A lysine projects from a helix on the target, an XRE family transcriptional regulator from Bacilli, offering a binder both a positive charge and a long hydrocarbon stem. On one side of it lies a patch of hydrophobic residues, and on the other a polar loop. The binder is a nanobody, and we mutate it step by step, comparing each design with the incumbent, the best one up to that point. All structures and binding effects here are computed rather than measured, so they may be mistaken.

Target sequence: MLRITLAAARVNVGMKQEEAAEALSAILGEKVTRQKVAYYEQHPDDTPIKFANAFSKIYNISRDNIFFNCESTLSYTIKNRREVS

Starting nanobody: QVQLQESGGGSVQAGGSLRLSCVASGSGVSIVSTDWYRQAPGKQRELVAGIDTYGDIDYGDFVKGRFTISRDNAKNTVYLQMDSLKPEDTAVYYCAAIGHSRGRYVGLYWGHGTQVTVSS

The two are predicted to dock like this:
């Protein structure tokens, strides 16, 4: 199964981290900062399920196609990180 | 631009049922997800149910099979059937939609909310 990083998913839909934070804040009903978005992009395995679901919705991609742990998508994740910030 | 109109809220006794409707209108935007949220006073907004363009559905943990989300594409309407209602379900229910255009995120749109009140 092909997976991409959180950062790649965001870029694919034309969003800056700040825009993603604003959309997440609205959906979750709590403040989400750009720094929080950056944190989950750097530490995908720390992403709570409610955030994973919200990312999936705003980026229009299944959670199954986003990398949230290191093991099963290593080869695909490395390629995507080189192509996207 | 997308406009969302909710309907179907009201008062019901515990154990009763309500059906909420969310009608989307507008042009130039593809709706990629439509969700129902609820917010009770003093609590954080929480997901009730959501449905995407592929028909994939998710529910909040508290739903436990009591609610069913569905979509009628011909009417641009998303429904939330709520059965076995409990006083704890009392909240304002909001319809929210995520819009894309040409593969890009363009906005998150909210309805005004509809009150659901469940009395014991």
């Amino acid at each position: 199964m092909l997976r991409i990083t959180l950062a790649a998913a965001r870029v694919n839909v034309g969003m800056k981290q700040e825009e993603a934070a604003e959309a997440l804040s609205a959906i979750l009903g709590e403040k989400v900062t750009r720094q929080k978005v950056a944190y989950y992009e750097q530490h995908p395995d720390d992403t709570p399920i409610k955030f994973a679901n919200a990312f999936s919705k705003i980026y229009n991609i299944s959670r199954d196609n986003i990398f949230f742990n290191c093991e099963s998508t290593l080869s695909y994740t490395i390629k995507n990180r080189r192509e996207v910030s | 631009q997308v406009q969302l109109q909710e309907s179907g809220g009201g008062s019901v006794q515990a154990g009763g049922s309500l059906r909420l409707s969310c009608v989307a209108s507008g042009s130039g935007v593809s709706i990629v997800s439509t969700d129902w949220y609820r917010q009770a006073p003093g609590k954080q907004r929480e997901l009730v149910a959501g449905i995407d363009t592929y028909g994939d559905i998710d529910y909040g943990d508290f739903v436990k099979g009591r609610f069913t989300i569905s979509r009628d594409n011909a009417k641009n309407t998303v429904y939330l059937q709520m059965d076995s209602l409990k006083p704890e379900d009392t909240a304002v229910y909001y319809c929210a939609a995520i819009g894309h255009s040409r593969g890009r995120y363009v906005g998150l749109y909210w309805g005004h909310g509809t009150q659901v009140t469940v009395s014991s």

Numbering runs sequentially along each chain and follows no antibody scheme. The lysine is the target's K57, and the patch comprises V13, M15, A23, A26, I27 and I58.

## Design 1: D58→I and I98→M

With D58→I and I98→M, predicted binding gets much worse. In the incumbent, D58 in CDR2 forms a salt bridge with the target's K57, while I98 in CDR3 nestles against target residues I27, K57 and I58. Isoleucine cannot pair with a charge, and methionine trades a branched shape for a flexible one. The mutant cannot be placed reliably on the target, so these explanations are inferences, and either mutation could be responsible.

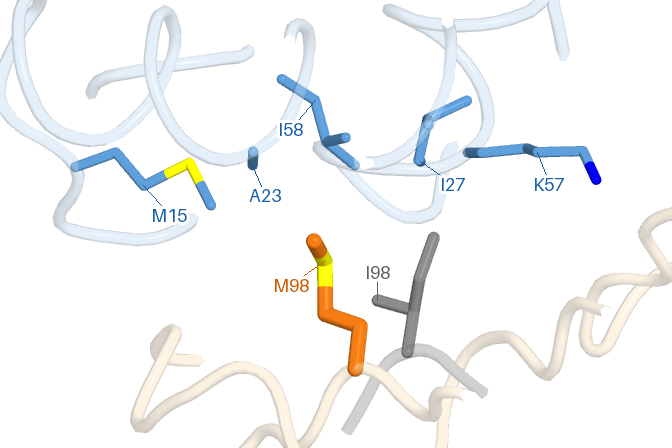
I98→M beside the target's I27, K57 and I58, with the old side chain in gray, the new one in orange and target residues in blue. Only one of the repeated predictions is pictured each time, with dashes for its possible hydrogen bonds; the text goes by what most predictions agree on, which may be fewer bonds.

## Design 2: S33→G and I98→D

With S33→G and I98→D present, the binder's hold is predicted to loosen sharply, leaving no dependable model of the complex. S33 in CDR1 only grazes the target's K57. The likelier problem is aspartate at 98, which would bring a charge up against the target's I27 and I58.

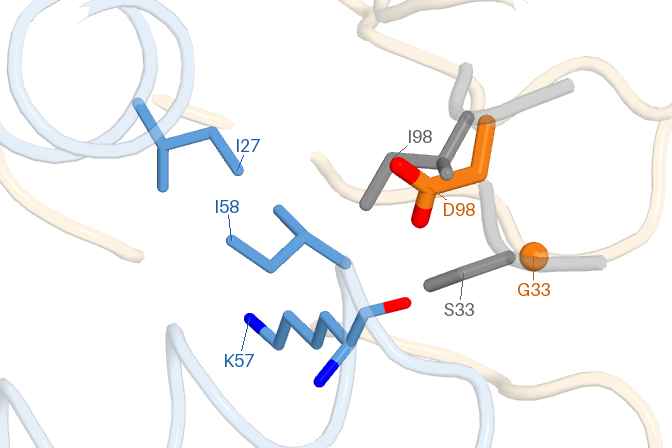
I98→D and S33→G overlaid on the incumbent's pose, near the target's I27, K57 and I58.

## Design 3: V32→Q and H100→V

Following V32→Q and H100→V, the complex shows severely impaired predicted binding. V32 in CDR1 rests on the target's N60. H100 in CDR3 lies against the target's V13 and hydrogen-bonds to the backbone of I58. Valine cannot supply that bond, which may matter, although the mutant's position is too uncertain to tell.

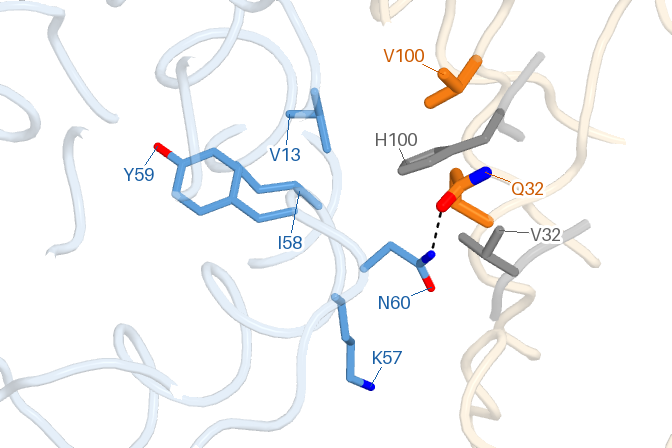
V32→Q and H100→V with the target's V13, I58 and N60.

## Design 4: R104→S and Y105→P

When it comes to R104→S and Y105→P, modelled binding falls steeply. Both CDR3 residues ordinarily touch the target's V13. Y105 also covers M15 and A23 and makes a backbone-to-backbone hydrogen bond with V13. Proline lacks both the aromatic ring and a backbone NH, and serine has little reach. No trustworthy arrangement emerges for the pair.

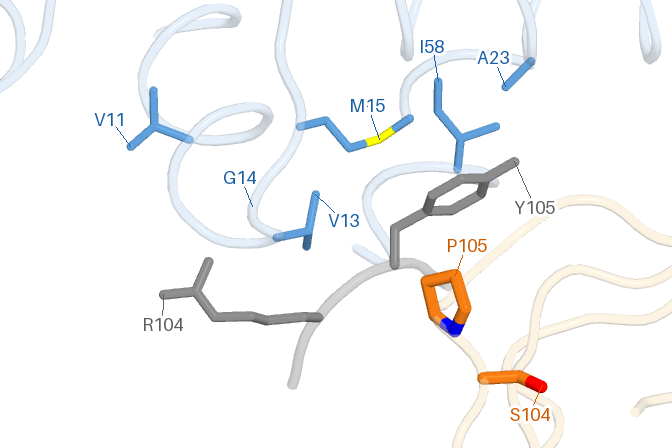
Y105→P and R104→S overlaid on the incumbent's pose, near the target's V13, M15 and A23.

## Design 5: V32→A and Y105→R

Given V32→A and Y105→R, the hold is expected to loosen greatly, and the binder's placement becomes uncertain. Alanine offers the target's N60 less surface than valine does. Arginine keeps the bulk at 105, but its charged tip seems a poor match for the target's V13, M15 and A23.

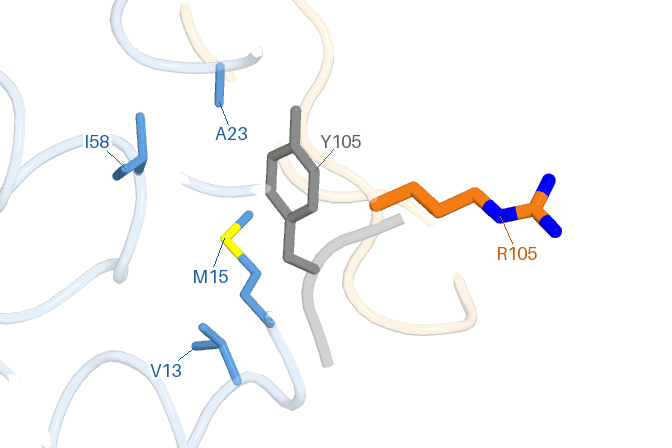
Y105→R beside the target's V13, M15 and A23.

## Design 6: Y105→R and L108→V

After Y105→R and L108→V, predicted binding is again badly impaired, with no reliable bound structure. L108 in CDR3 leans on the target's A26 and I27, which a shorter valine may struggle to reach. The arginine shared with design 5 is a natural suspect, but it is never tested alone.

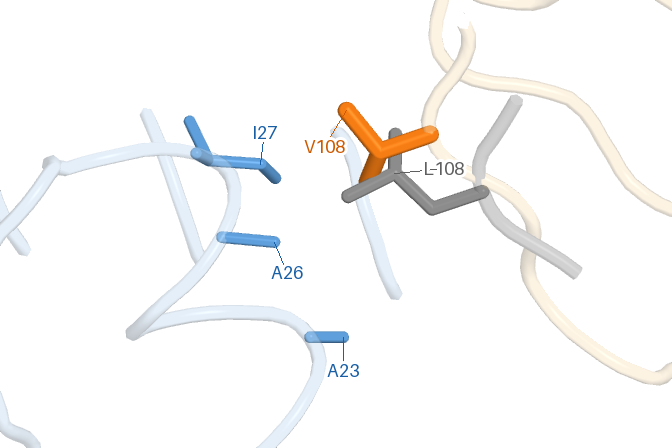
L108→V beside the target's A23, A26 and I27.

## Design 7: Y105→L and G107→D

For Y105→L and G107→D, computed binding gets far worse. Leucine keeps position 105 hydrophobic but gives up the flat ring. G107 has no regular contact with the target, though glycine may let CDR3 bend in a way aspartate resists. Without a credible model of the complex, both ideas stay open.

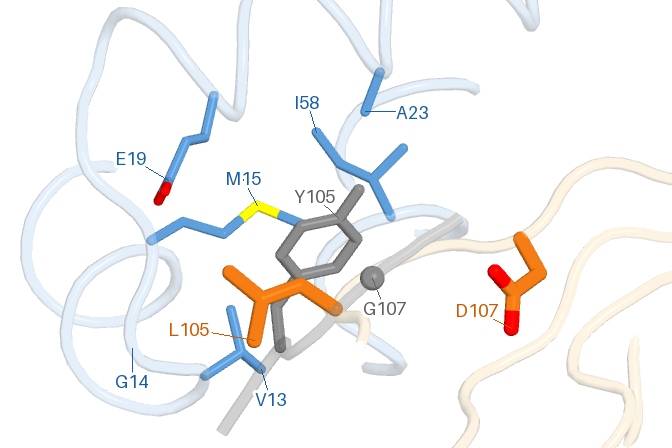
Y105→L and G107→D with the target's V13, M15, E19 and A23.

## Design 8: H100→F and Y105→P

Provided H100→F and Y105→P are present, the predicted hold loosens drastically, and no clear binding mode remains. Phenylalanine preserves a ring near the target's V13 but lacks the nitrogens needed to bond with the backbone of I58. Proline again removes the tyrosine that covers the hydrophobic patch.

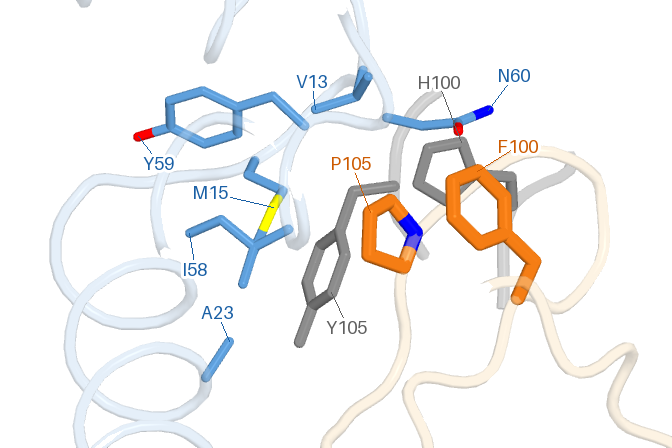
Y105→P and H100→F with the target's V13, M15, A23 and I58.

## Design 9: D35→G and Y105→N

Following D35→G and Y105→N, the modelled complex binds far less well. D35 in CDR1 lies against the target's K57 and forms a salt bridge with it, and glycine can do neither job. Asparagine is small and polar for the surface Y105 occupies. Both changes could contribute, and the mutant's geometry is unresolved.

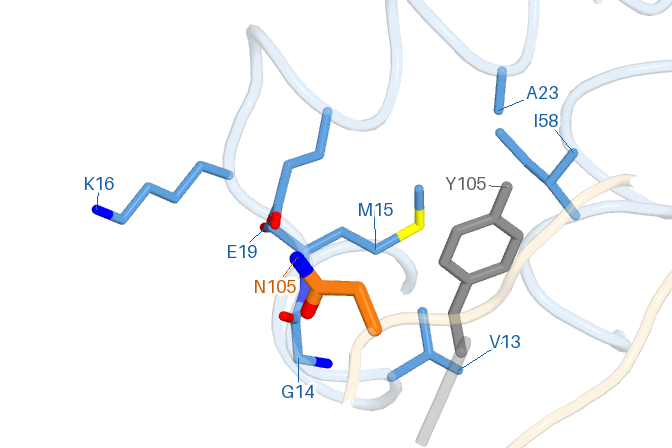
Y105→N overlaid on the incumbent's pose, near the target's V13, M15 and A23.

## Design 10: S33→R and R104→V

As for S33→R and R104→V, predicted binding drops heavily, with no convincing fit to the target. Arginine at 33 would put a large positive group near the target's positive K57. Valine at 104 may be too short to keep the old contact with the target's V13.

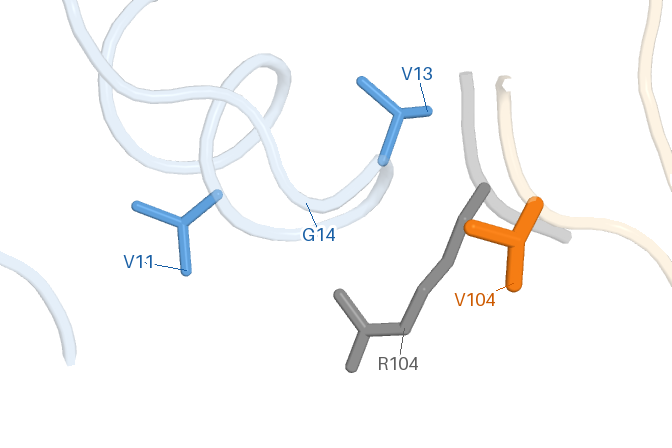
R104→V overlaid on the incumbent's pose, near the target's V11, V13 and G14.

## Design 11: S33→A and D56→E

With S33→A and D56→E present, the hold is predicted to tighten greatly. Where serine only brushed the target's K57, A33 now sits against it.

In CDR2, D56 had no lasting contact. E56, one methylene longer, hydrogen-bonds to the target's S56 and S62 and to the backbone of R63, and lies along S62 and R63. The extra reach plausibly recruits the polar loop, despite bringing a negative charge close to the target's D64. The two mutations share the credit, and both carry forward in the new incumbent.

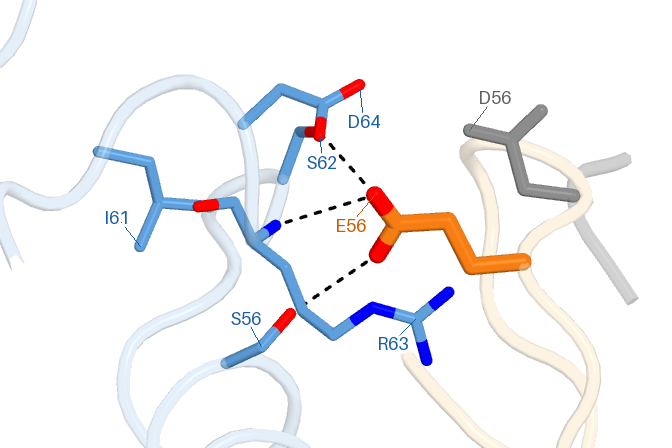
D56→E among the target's S56, S62, R63 and D64.

## Design 12: V32→I and Y105→W

Following V32→I and Y105→W, predicted binding is greatly impaired. In this incumbent, V32 still meets the target's N60, and Y105 touches M15, A23 and I58 while keeping its backbone bond to V13. Both replacements are similar in chemistry but larger, so crowding is possible, though the mutant yields no structure firm enough to check.

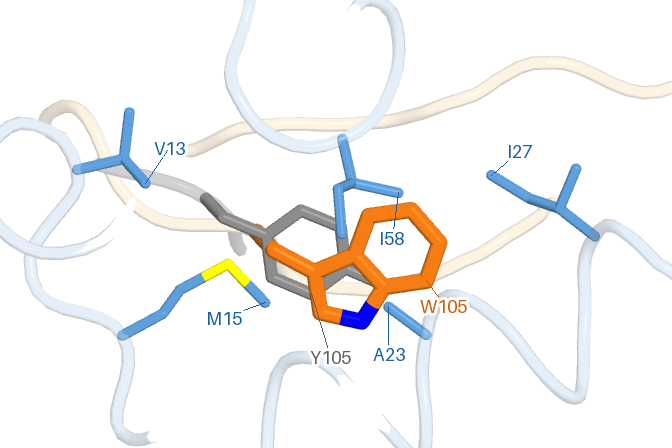
Y105→W beside the target's V13, M15, A23 and I58.

## Design 13: E56→S and H100→F

When it comes to E56→S and H100→F, modelled binding gets much worse and the placement is unreliable. Serine is probably too short to reproduce E56's bonds to the target's polar loop. Phenylalanine again forfeits histidine's bond to the backbone of the target's I58.

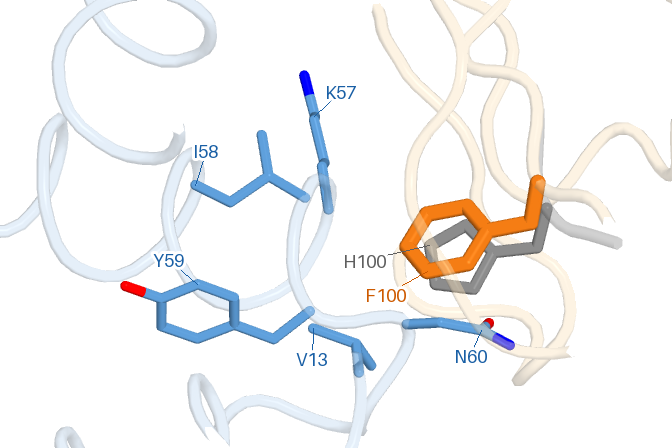
H100→F beside the target's V13, I58 and N60.

## Design 14: I98→Q and R104→L

Given I98→Q and R104→L, the expected hold loosens severely, and the binder finds no well-defined position. Glutamine brings a polar amide to the target's I27 and I58. R104, besides touching the target's V13, hydrogen-bonds to the backbone of G14 in this incumbent, which a leucine side chain cannot do.

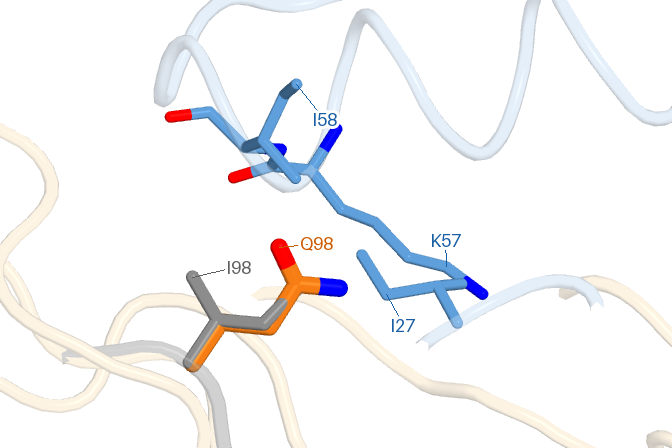
I98→Q overlaid on the incumbent's pose, near the target's I27, K57 and I58.

## Design 15: D52→N and I57→T

Following D52→N and I57→T, the complex shows improved predicted binding. Both CDR2 positions previously made only glancing contact. Now N52 hydrogen-bonds to the target's S56, and the backbone of T57 bonds to the target's R63.

Asparagine can donate as well as accept hydrogen bonds, which may suit the serine. Threonine's effect would be indirect, perhaps through the shape of CDR2. Although the binder's D58 loses a hydrogen bond to the target's N53, the pair comes out ahead and joins the incumbent.

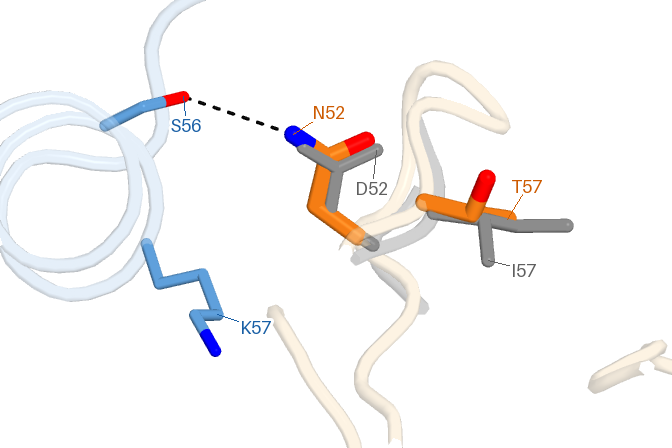
D52→N and I57→T with the target's S56 and K57.

## Design 16: G103→S and V106→L

For G103→S and V106→L, predicted binding gets far worse. In CDR3, S103 loses glycine's faint contact with the target's N12 and V13. L106 reaches the target's M15, A23 and I58, whereas valine made no consistent contact.

Elsewhere, framework residue Y37 stops resting on the target's I27, framework residue R45 loses its bond to the backbone of A26, and the binder's I98 parts from I58. The new contacts seem to come at the expense of established ones.

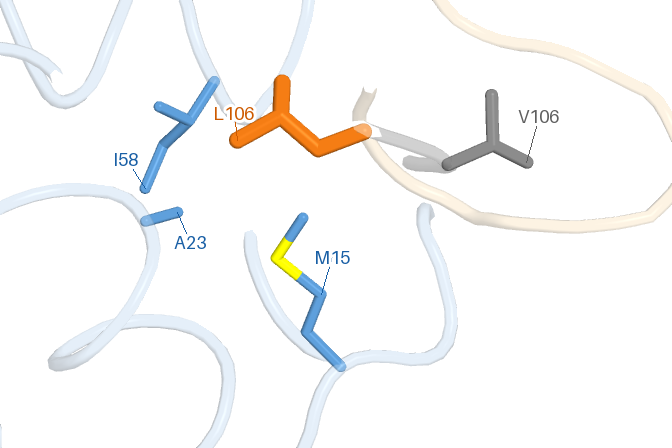
V106→L beside the target's M15, A23 and I58.

## Design 17: A33→S and E56→D

With A33→S and E56→D present, the hold is predicted to loosen considerably. These mutations reverse design 11, yet S33 stays against the target's K57. D56 keeps its contact and hydrogen bond with the target's S62 but loses R63 entirely, including the backbone bond and a salt bridge that E56 makes in this incumbent. That points to glutamate's length as the main difference, although the serine may contribute.

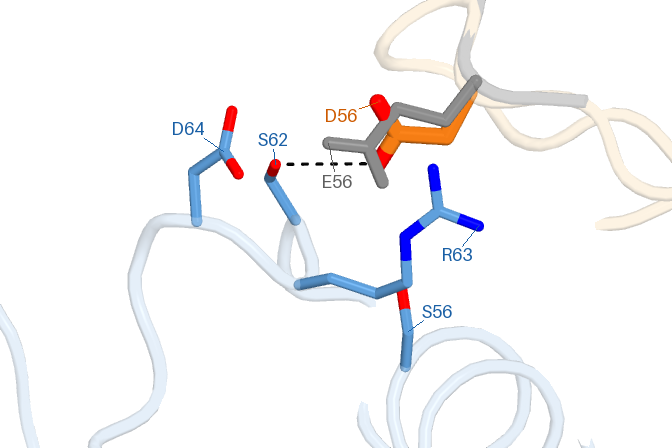
E56→D among the target's S56, S62, R63 and D64.

## Design 18: D35→T and G50→Y

After D35→T and G50→Y, modelled binding is strongly impaired. T35 gives up the salt bridge with the target's K57 and merely skims I27. In CDR2, Y50 presses on K57, which glycine scarcely reached.

The binder shifts, and A33 leaves K57 while N52 and T53 lose their bonds to the target's S56 and N60, respectively. Added bulk apparently does not make up for the missing charge, and may itself displace the binder.

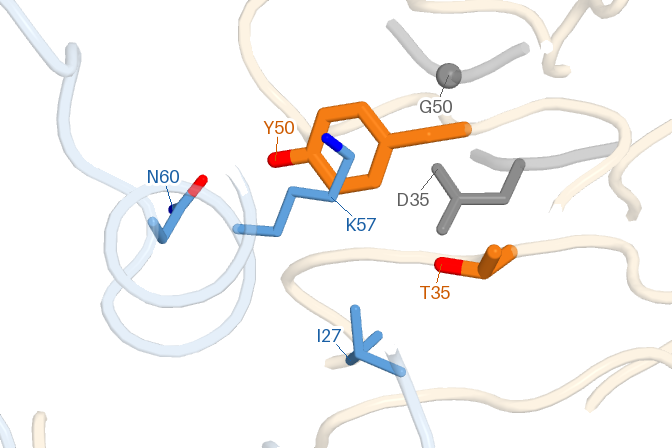
D35→T and G50→Y with the target's I27, K57 and N60.

## Design 19: H100→Q and V106→L

When it comes to H100→Q and V106→L, predicted binding gets much worse. Q100 touches and hydrogen-bonds to the target's N60, but abandons histidine's contact with V13 and its bond to the backbone of I58. Here L106 has no persistent target contact, so any harm it does is not explained by contacts of its own.

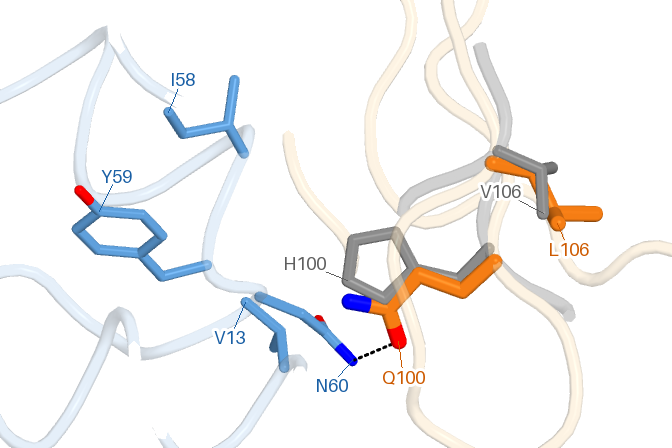
H100→Q and V106→L with the target's V13, I58 and N60.

## The resulting nanobody

The best overall is design 15, carrying S33→A, D52→N, D56→E and I57→T. It is predicted to bind far better than the starting nanobody, with moderate confidence in the modelled interface.

Final sequence: QVQLQESGGGSVQAGGSLRLSCVASGSGVSIVATDWYRQAPGKQRELVAGINTYGETDYGDFVKGRFTISRDNAKNTVYLQMDSLKPEDTAVYYCAAIGHSRGRYVGLYWGHGTQVTVSS

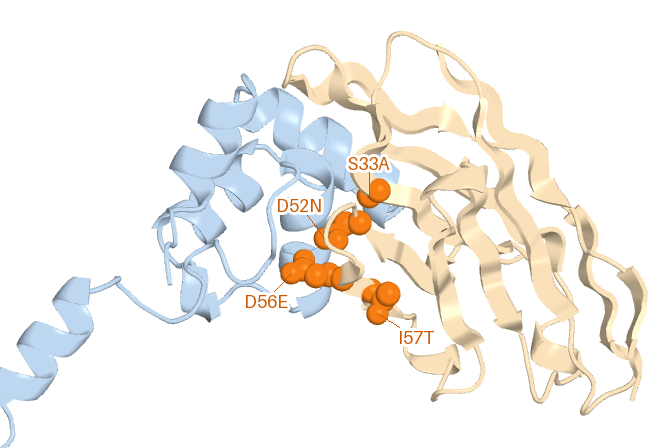
The whole final complex, with the target in pale blue, the binder in pale orange and the mutated side chains as orange spheres.

## What this target wants

Every design changes a pair of residues, so preferences at single positions remain inferences. Around the target's K57, the predictions favor acidic side chains at binder positions 35 and 58, a small residue at 33 and isoleucine at 98.

Over the hydrophobic patch, they favor keeping CDR3 intact: H100 for its ring and its bond to the target's backbone, R104 against the target's V13, Y105 on M15 and A23, and L108 on A26 and I27. Framework residues Y37 and R45 add hydrogen bonds to the target's backbone.

The predicted gains center on CDR2, along the polar loop and the neighboring end of the helix. The favored set is a long acidic E56 reaching the target's S62 and R63, N52 bonding to S56, and T57 bonding to R63 through its backbone, while V32, T53 and Y54 meet the target's N60.

The predictions argue against removing the acids around K57, crowding that lysine, shortening E56, putting polar groups at 98, or replacing H100 or Y105. They also discourage accepting a new contact that costs the binder its established ones.